Designing a minibinder for a PepSY domain-containing protein from Nitratireductor

Target sequence: MLRKAFSTSHLALLAMALPAIAQSTDPAWLDQVAQEIAAAEQCEVGYFIKVREYELGGRRVYEARVQCVDGRQFDASRAEPDPTFSFAACEVRVC

Starting minibinder: GSKEEFYIYGRDKNGNPYLEIKADDEGYIVVKVKNEKYKELAKKVVEKVAEEYGAYPELGEELEVYSKYSPEEVAIRIMEEVYKEVEKEN

Modelled complex:
Amino acid sequence: MLRKAFSTSHLALLAMALPAIAQSTDPAWLDQVAQEIAAAEQCEVGYFIKVREYELGGRRVYEARVQCVDGRQFDASRAEPDPTFSFAACEVRVC
Amino acid sequence: GSKEEFYIYGRDKNGNPYLEIKADDEGYIVVKVKNEKYKELAKKVVEKVAEEYGAYPELGEELEVYSKYSPEEVAIRIMEEVYKEVEKEN
């Protein structure tokens, strides 16, 4: 019952190569949104709404609406390979 | 059909999450408290908002709400009300 060679096989390396963690429910890319919107729009984030992440045509897309402390809202979006987010002010309910 | 869902996130000033809300277009809402110090606050807010919208809360291991007609509005209102109280305490 102590066949250590079998338990130390190559399986451990494969587990580290697939970090598809679905339990991370607060995406790290929201930090990028917070930093960039502060610089671009002088928005201090209060909270994020309508946060989505999906693939479209083979590109990873990141979307969130940002509620600023001052009451403004912005739609944030980024599609790989773009390295930064674009922000559009939400002045109508349709946003 | 297209089952659509979205998330709402509240983070403190250090970027640490304290609240996550998941809502879908079928009317199901799940409120997860990520910072235990806000568990009672979140529970009170869920009860209050559910009553205001005539929604059906189920306050068990997770805080759940069913709203057939207004799930997005209910979810956003919950975040708004929790955020207001969190800001007072920070």

All structures and binding outcomes here are computed predictions, and none has been measured.

What happens with p.Val30Thr/p.Met79Phe? Binder Val30, on the third strand, has no steady target contact, while Met79, on the second helix, rests against target Tyr47.

Result: Predicted affinity decreases sharply, and the starting design remains the parent sequence. Phe79 still meets Tyr47, and Thr30 makes no lasting contact. A rigid ring may fit poorly, or threonine may disturb the binder's fold.

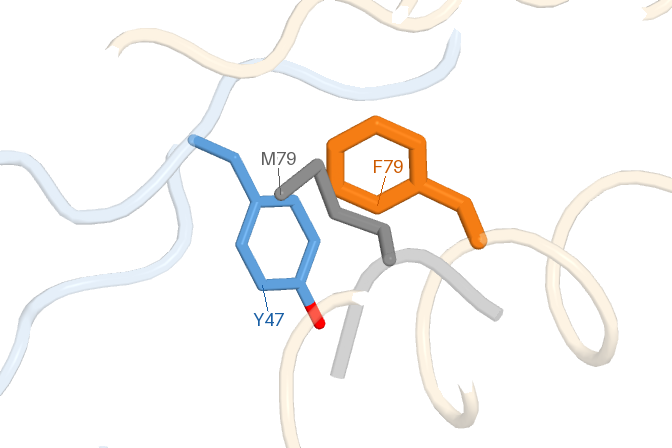
Binder p.Met79Phe beside target Tyr47, with the old side chain gray, the new one orange and target residues blue. Throughout, dashed lines are the polar contacts of just the one model drawn; some don't hold up in repeat predictions, and the text doesn't count them.

How does p.Glu72Lys fare? Binder Glu72, on the second helix, lies against target Lys50 and forms a salt bridge with it.

Result: The change is predicted to destabilize the complex greatly. Lys72 has no steady target contact, probably because an attraction to Lys50 has become a repulsion.

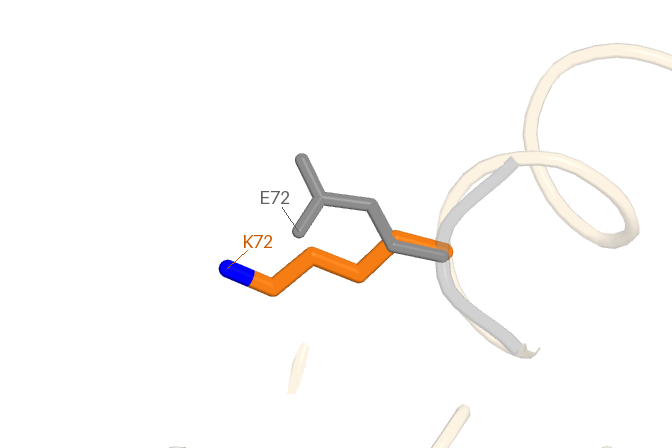
Binder p.Glu72Lys, with the old binder overlaid on the new pose and no target residue near enough to draw.

What about p.Gly10Ile/p.Glu20Leu? Binder Gly10, on the first strand, only grazes target Tyr47. Glu20, on the second strand, touches and hydrogen-bonds to target Thr25.

Result: This design comes out far behind in the prediction, with no reliable binding pose. Isoleucine may crowd a tight spot, and leucine's side chain cannot hydrogen-bond, but their effects cannot be separated.

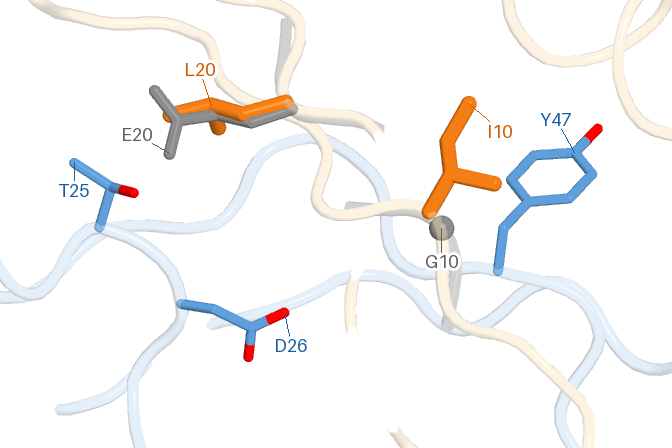
Binder p.Gly10Ile/p.Glu20Leu overlaid on the parent pose, near target Thr25, Asp26 and Tyr47.

What follows from p.Phe6Asp/p.Glu20Lys/p.Glu80Tyr? Binder Phe6, on the first strand, leans on target Lys50, Glu20 bonds to target Thr25, and helical Glu80 brushes target Tyr47.

Result: A much weaker binder is expected, and its placement is uncertain. Losing the ring that covers Lys50's hydrocarbon stem could contribute, as could either other change.

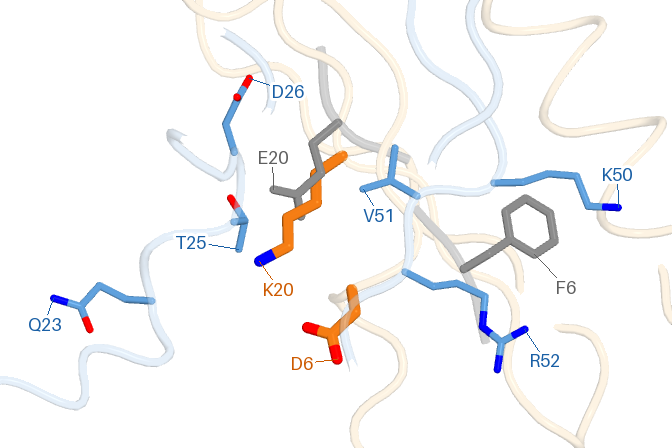
Binder p.Phe6Asp and p.Glu20Lys overlaid on the parent pose, with target Thr25, Asp26 and Lys50 among the neighbors.

What does p.Tyr83Met do? Binder Tyr83, on the second helix, sits against target Gly46 and Tyr47.

Result: It is predicted to weaken binding. Met83 keeps those contacts, and binder Ile8, Arg11 and Glu80 gain others nearby, but binder Tyr7 loses its backbone bond to target Val51 and Glu72 loses its salt bridge. A flat ring may seat the helix better than a flexible chain.

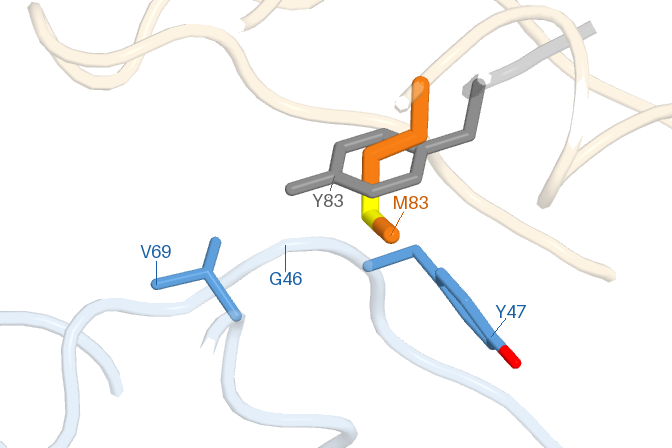
Binder p.Tyr83Met beside target Gly46, Tyr47 and Val69.

How would p.Met79His behave, replacing only the binder methionine that rests on target Tyr47?

Result: Predicted affinity decreases steeply, and no dependable pose emerges. This site likely favors a pliable, nonpolar side chain over a ring, which would also fit the earlier design containing Phe79.

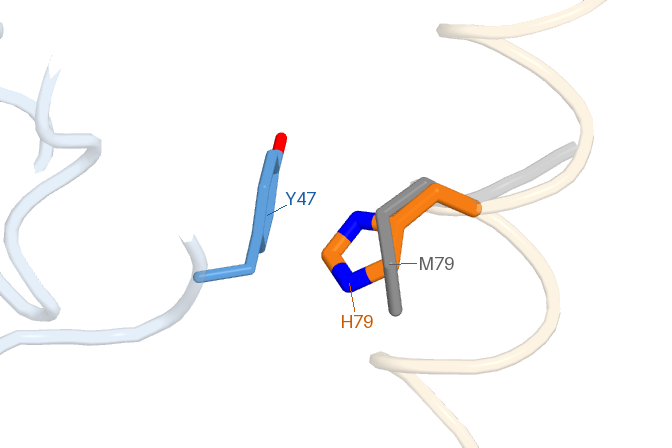
Binder p.Met79His overlaid on the parent pose, beside target Tyr47.

What comes of p.Ile8Ala/p.Ile76Glu? Binder Ile8, on the first strand, contacts target Ile49, while Ile76, on the second helix, has no steady target partner.

Result: The pair is predicted to stabilize the complex, and this design becomes the parent sequence. Ala8 still reaches Ile49. Glu76 lies against Ile49 and Lys50, forming a salt bridge with the lysine. The smaller residue may ease the fit and the acid may add attraction, though neither is tested alone.

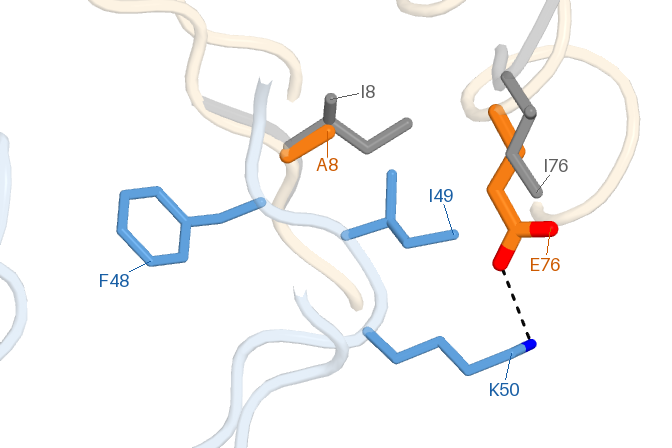
Binder p.Ile8Ala/p.Ile76Glu beside target Phe48, Ile49 and Lys50.

Where does p.Arg11Val/p.Glu20Leu/p.Glu76Tyr lead? Binder Arg11, on the first strand, forms salt bridges with target Asp26 and Asp31, bonds to the Pro27 backbone and touches Leu30. Binder Glu20 bonds to target Thr25, and Glu76 meets target Ile49 and Lys50.

Result: Binding is predicted to weaken severely, leaving no trustworthy pose. All three changes remove charged side chains that bonded to the target, so the loss may be shared.

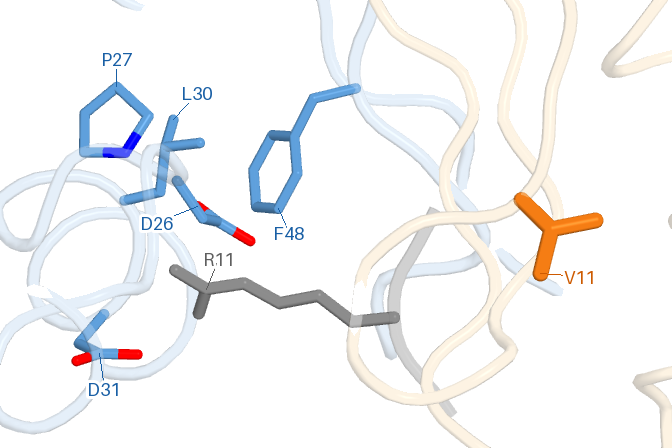
Binder p.Arg11Val overlaid on the parent pose, near target Asp26, Pro27, Leu30 and Asp31.

What is the effect of p.Tyr7Arg/p.Met79Tyr? Binder Tyr7, on the first strand, pairs through backbone hydrogen bonds with target Lys50 and Val51. Met79 now touches both Tyr47 and Ile49 of the target.

Result: The design falls far behind its parent in the prediction. Arg7 preserves the pairing, but Tyr79 touches only Tyr47, and binder Glu72 and Glu76 lose their salt bridges to Lys50. Another ring at 79 is a plausible cause, although arginine may contribute.

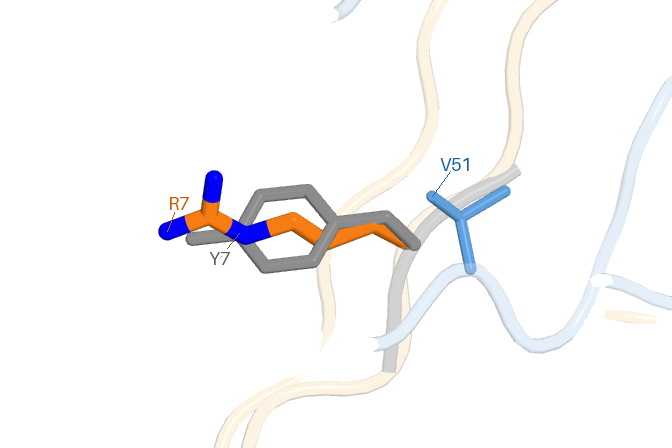
Binder p.Tyr7Arg beside target Val51.

How does the complex respond to p.Tyr9Ala/p.Gly10Gln? Binder Tyr9, on the first strand, nestles among target Asp26, Pro27, Leu30, Phe48 and Val51 and pairs with the Phe48 backbone. Gly10 just skims target Tyr47.

Result: A large loss of stability is predicted, and the binder has no convincing placement. Alanine probably leaves a mostly nonpolar hollow unfilled, while glutamine may add crowding.

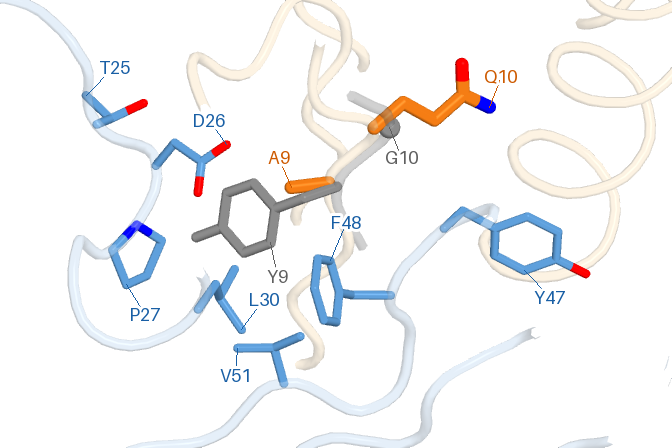
Binder p.Tyr9Ala/p.Gly10Gln overlaid on the parent pose, near target Pro27, Leu30, Tyr47, Phe48 and Val51.

What happens with p.Tyr83Phe, which removes the hydroxyl from the binder ring lying on target Gly46 and Tyr47?

Result: Predicted affinity is essentially unchanged, and the parent sequence stays. Phe83 keeps both contacts and also reaches target Val69. The ring seems to matter more than the hydroxyl.

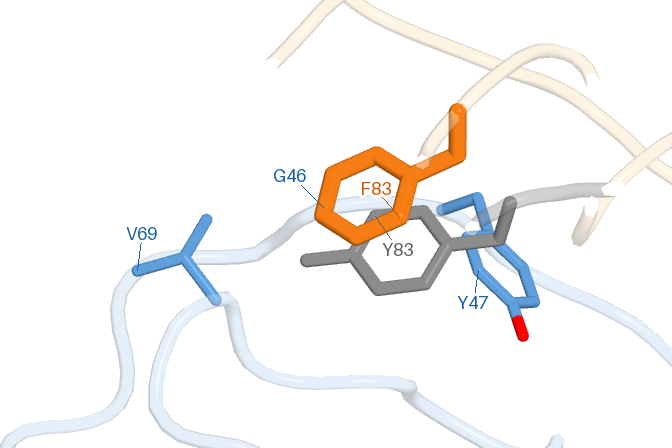
Binder p.Tyr83Phe beside target Gly46, Tyr47 and Val69.

What about p.Tyr9Glu/p.Arg11Met/p.Glu76Gln? Binder Tyr9 fills the hollow by target Leu30, Arg11 pairs with target Asp26 and Asp31, and Glu76 pairs with target Lys50.

Result: This is expected to be a far weaker binder. The pose shifts, and Glu9 retains only its backbone bond to Phe48. Met11 touches Phe48 and bonds to the target's Gly46 backbone, while Gln76 touches only Ile49. Losing ring contacts and salt bridges together likely explains the drop.

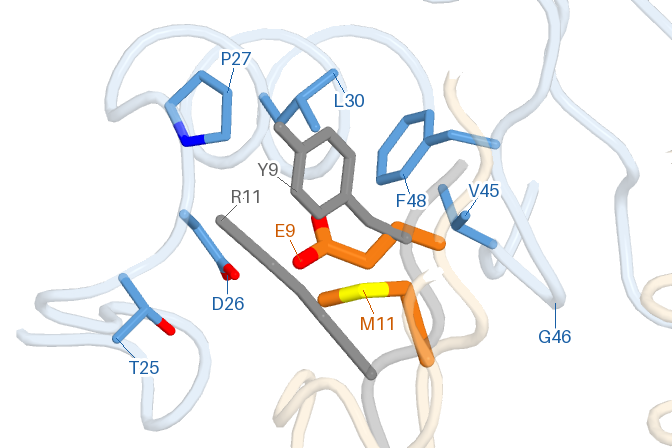
Binder p.Tyr9Glu and p.Arg11Met near target Asp26, Leu30, Gly46 and Phe48.

How does p.Asn16Lys/p.Lys32Arg/p.Tyr83Phe fare? Binder Asn16, in a loop, and Lys32, on the third strand, have no steady target contacts. Tyr83 lies on target Gly46 and Tyr47.

Result: Predicted affinity increases, making this the parent sequence. Phe83 adds target Val69, while Lys16 and Arg32 find no steady partner. Binder Phe6 gains target Ile49 and Pro17 gains target Asp26, yet Tyr9's ring leaves Phe48 and both salt bridges to Lys50 disappear. Since Phe83 alone made little difference, the contacts do not readily explain the gain.

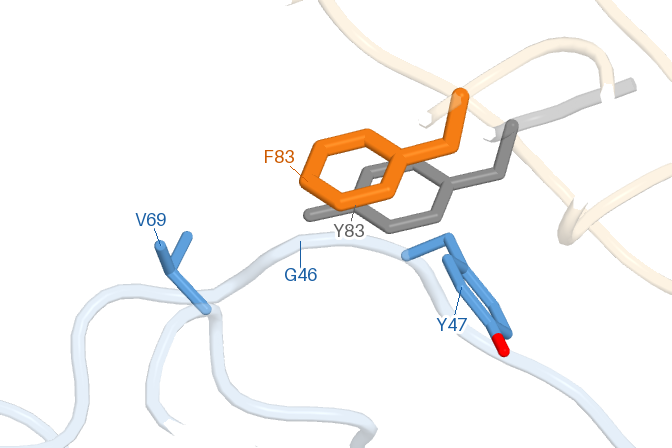
Binder p.Tyr83Phe near target Gly46, Tyr47 and Val69.

What does p.Glu76Leu do, now that binder Glu76 touches only target Ile49?

Result: The prediction is about level, so Glu76 stays. Leu76 also touches Ile49, suggesting that in this parent the contact does not depend on charge.

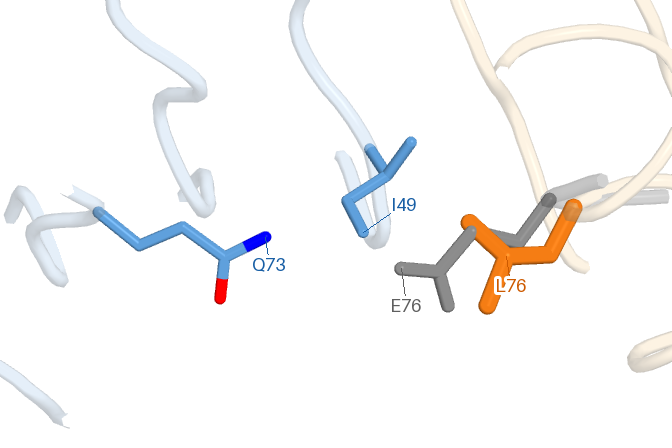
Binder p.Glu76Leu beside target Ile49 and Gln73.

What follows from p.Arg11Gln? Binder Arg11 forms salt bridges with target Asp26 and Asp31 and lies against Phe48.

Result: This change alone is predicted to weaken binding greatly. The pose moves, Gln11 touches target Val45 and bonds to the Gly46 backbone, and binder Pro17 leaves Asp26. Shorter, neutral glutamine apparently cannot replace arginine's hold on the aspartates.

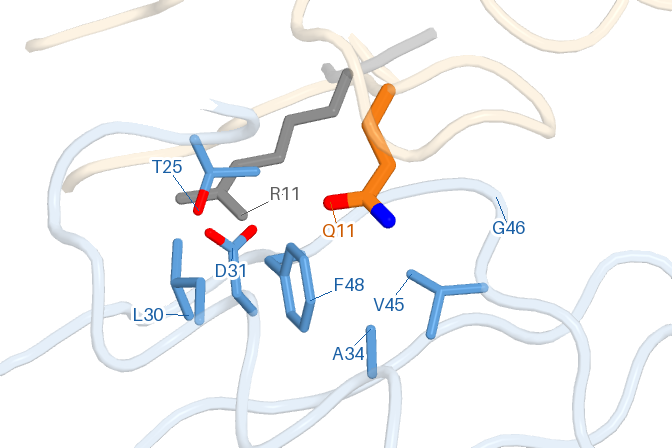
Binder p.Arg11Gln near target Asp31, Val45, Gly46 and Phe48.

How would p.Tyr7Lys behave? Binder Tyr7 engages target Lys50 and Val51 through its backbone.

Result: A stronger binder is expected, and it becomes the parent sequence. Lys7 keeps the pairing, rests against Val51 and adds a hydrogen bond to that residue's backbone. Binder Lys34, in a loop, also gains a salt bridge with target Asp26. Lysine's flexible stem and terminal amine may suit this edge in a way that tyrosine, and perhaps the earlier arginine, do not.

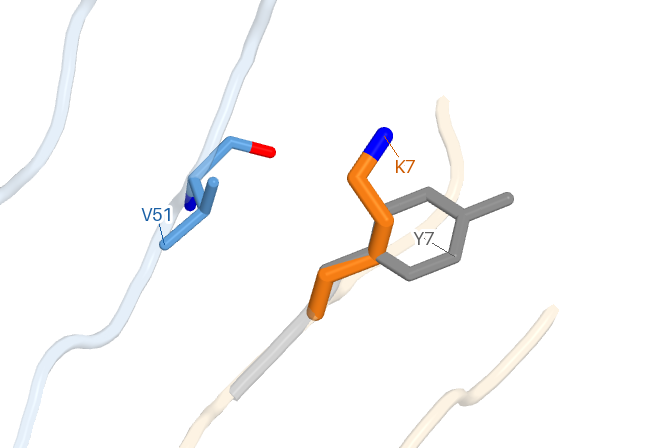
Binder p.Tyr7Lys beside target Val51.

What comes of p.Arg32Ser/p.Glu72Trp? Binder Arg32 only brushes target Gln23, and Glu72 now scarcely reaches target Lys50.

Result: Predicted stability is about the same, and neither change is kept. Neither new residue holds a target contact, suggesting both positions are now peripheral. Binder Lys7 loses its added hydrogen bond, and salt bridges from binder Glu4 to target Arg52 and binder Lys34 to target Asp26 vanish at little apparent cost.

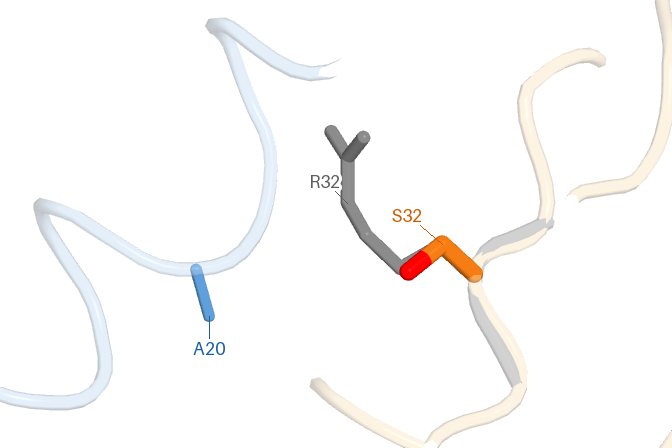
Binder p.Arg32Ser near target Ala20, with the old binder overlaid on the new pose.

Where does p.Glu20Phe/p.Lys34Glu/p.Phe83Asp lead? Binder Glu20 now lacks a steady partner, Lys34 pairs with target Asp26, and Phe83 covers target Gly46, Tyr47 and Val69.

Result: The combination is predicted to destabilize the complex. Phe20 finds no partner, Glu34 only grazes target Ser24, and Asp83 retains just Tyr47. Binder Lys7 also loses its extra contacts with Val51. Reduced nonpolar contact and an acid near Asp26 could both contribute.

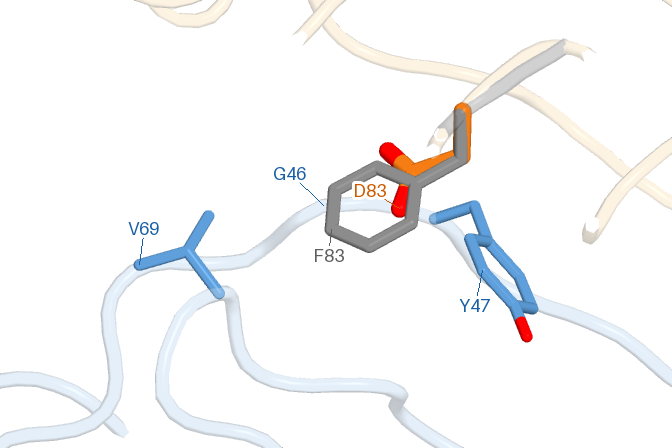
Binder p.Phe83Asp beside target Gly46, Tyr47 and Val69.

What is the effect of p.Phe6Tyr/p.Glu20Asp? Binder Phe6 lies against target Ile49 and Lys50, while Glu20 has no steady contact.

Result: The design comes out roughly even in the prediction, and the parent sequence stays. Tyr6 keeps Lys50 but not Ile49, and Asp20 remains unengaged. Preserving a ring and an acid probably limits the disturbance.

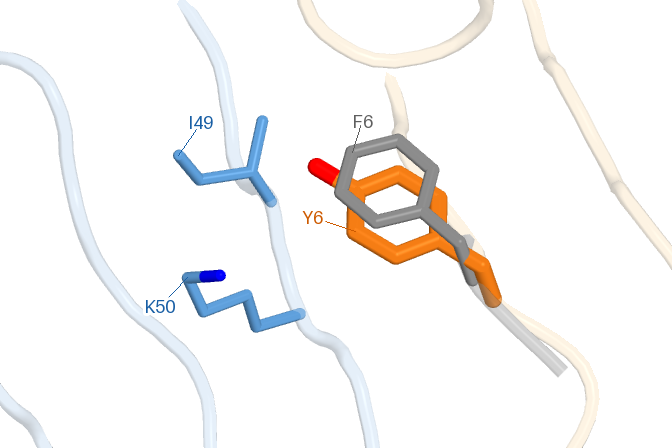
Binder p.Phe6Tyr beside target Ile49 and Lys50.

The best design carries p.Tyr7Lys/p.Ile8Ala/p.Asn16Lys/p.Lys32Arg/p.Ile76Glu/p.Tyr83Phe. It is predicted to bind far more strongly than the starting design, with a confidently modelled interface.

Final sequence: GSKEEFKAYGRDKNGKPYLEIKADDEGYIVVRVKNEKYKELAKKVVEKVAEEYGAYPELGEELEVYSKYSPEEVAERIMEEVFKEVEKEN

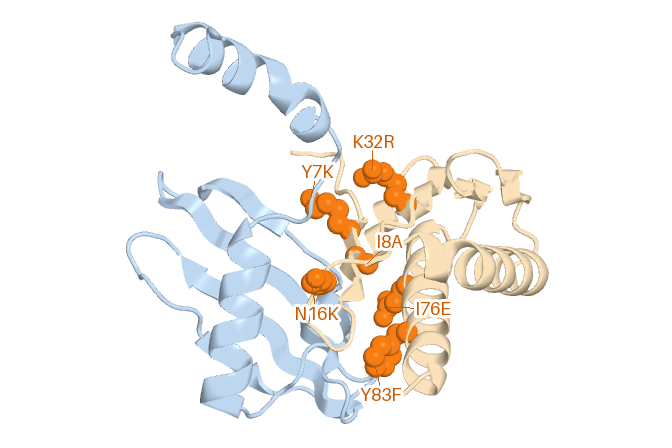
The final complex, with the target pale blue, the binder pale orange and side chains that differ from the start as orange spheres.

What does this target want from a binder? The predictions favor a strand whose backbone pairs with the target from Gly46 to Val51. Along that binder strand, they favor an aromatic ring at 6 against Lys50, lysine at 7 beside Val51, tyrosine at 9 among Pro27, Leu30 and Val51, and arginine at 11 reaching Asp26 and Asp31. Alanine suffices at 8, against Ile49.

On the binder's second helix, the predictions favor flexible methionine at 79 against target Tyr47, and phenylalanine or tyrosine at 83 over Gly46 and Tyr47. Position 76 accepts glutamate or leucine beside Ile49, and salt bridges to Lys50 appear dispensable.

The changes most clearly disfavored in the predictions are glutamine at 11, histidine at 79, methionine at 83 and, in the starting design, lysine at 72. Evidence from combined changes also argues, less firmly, against other rings at 79, acids at 6 or 83, losing the ring at 9, and enlarging Gly10.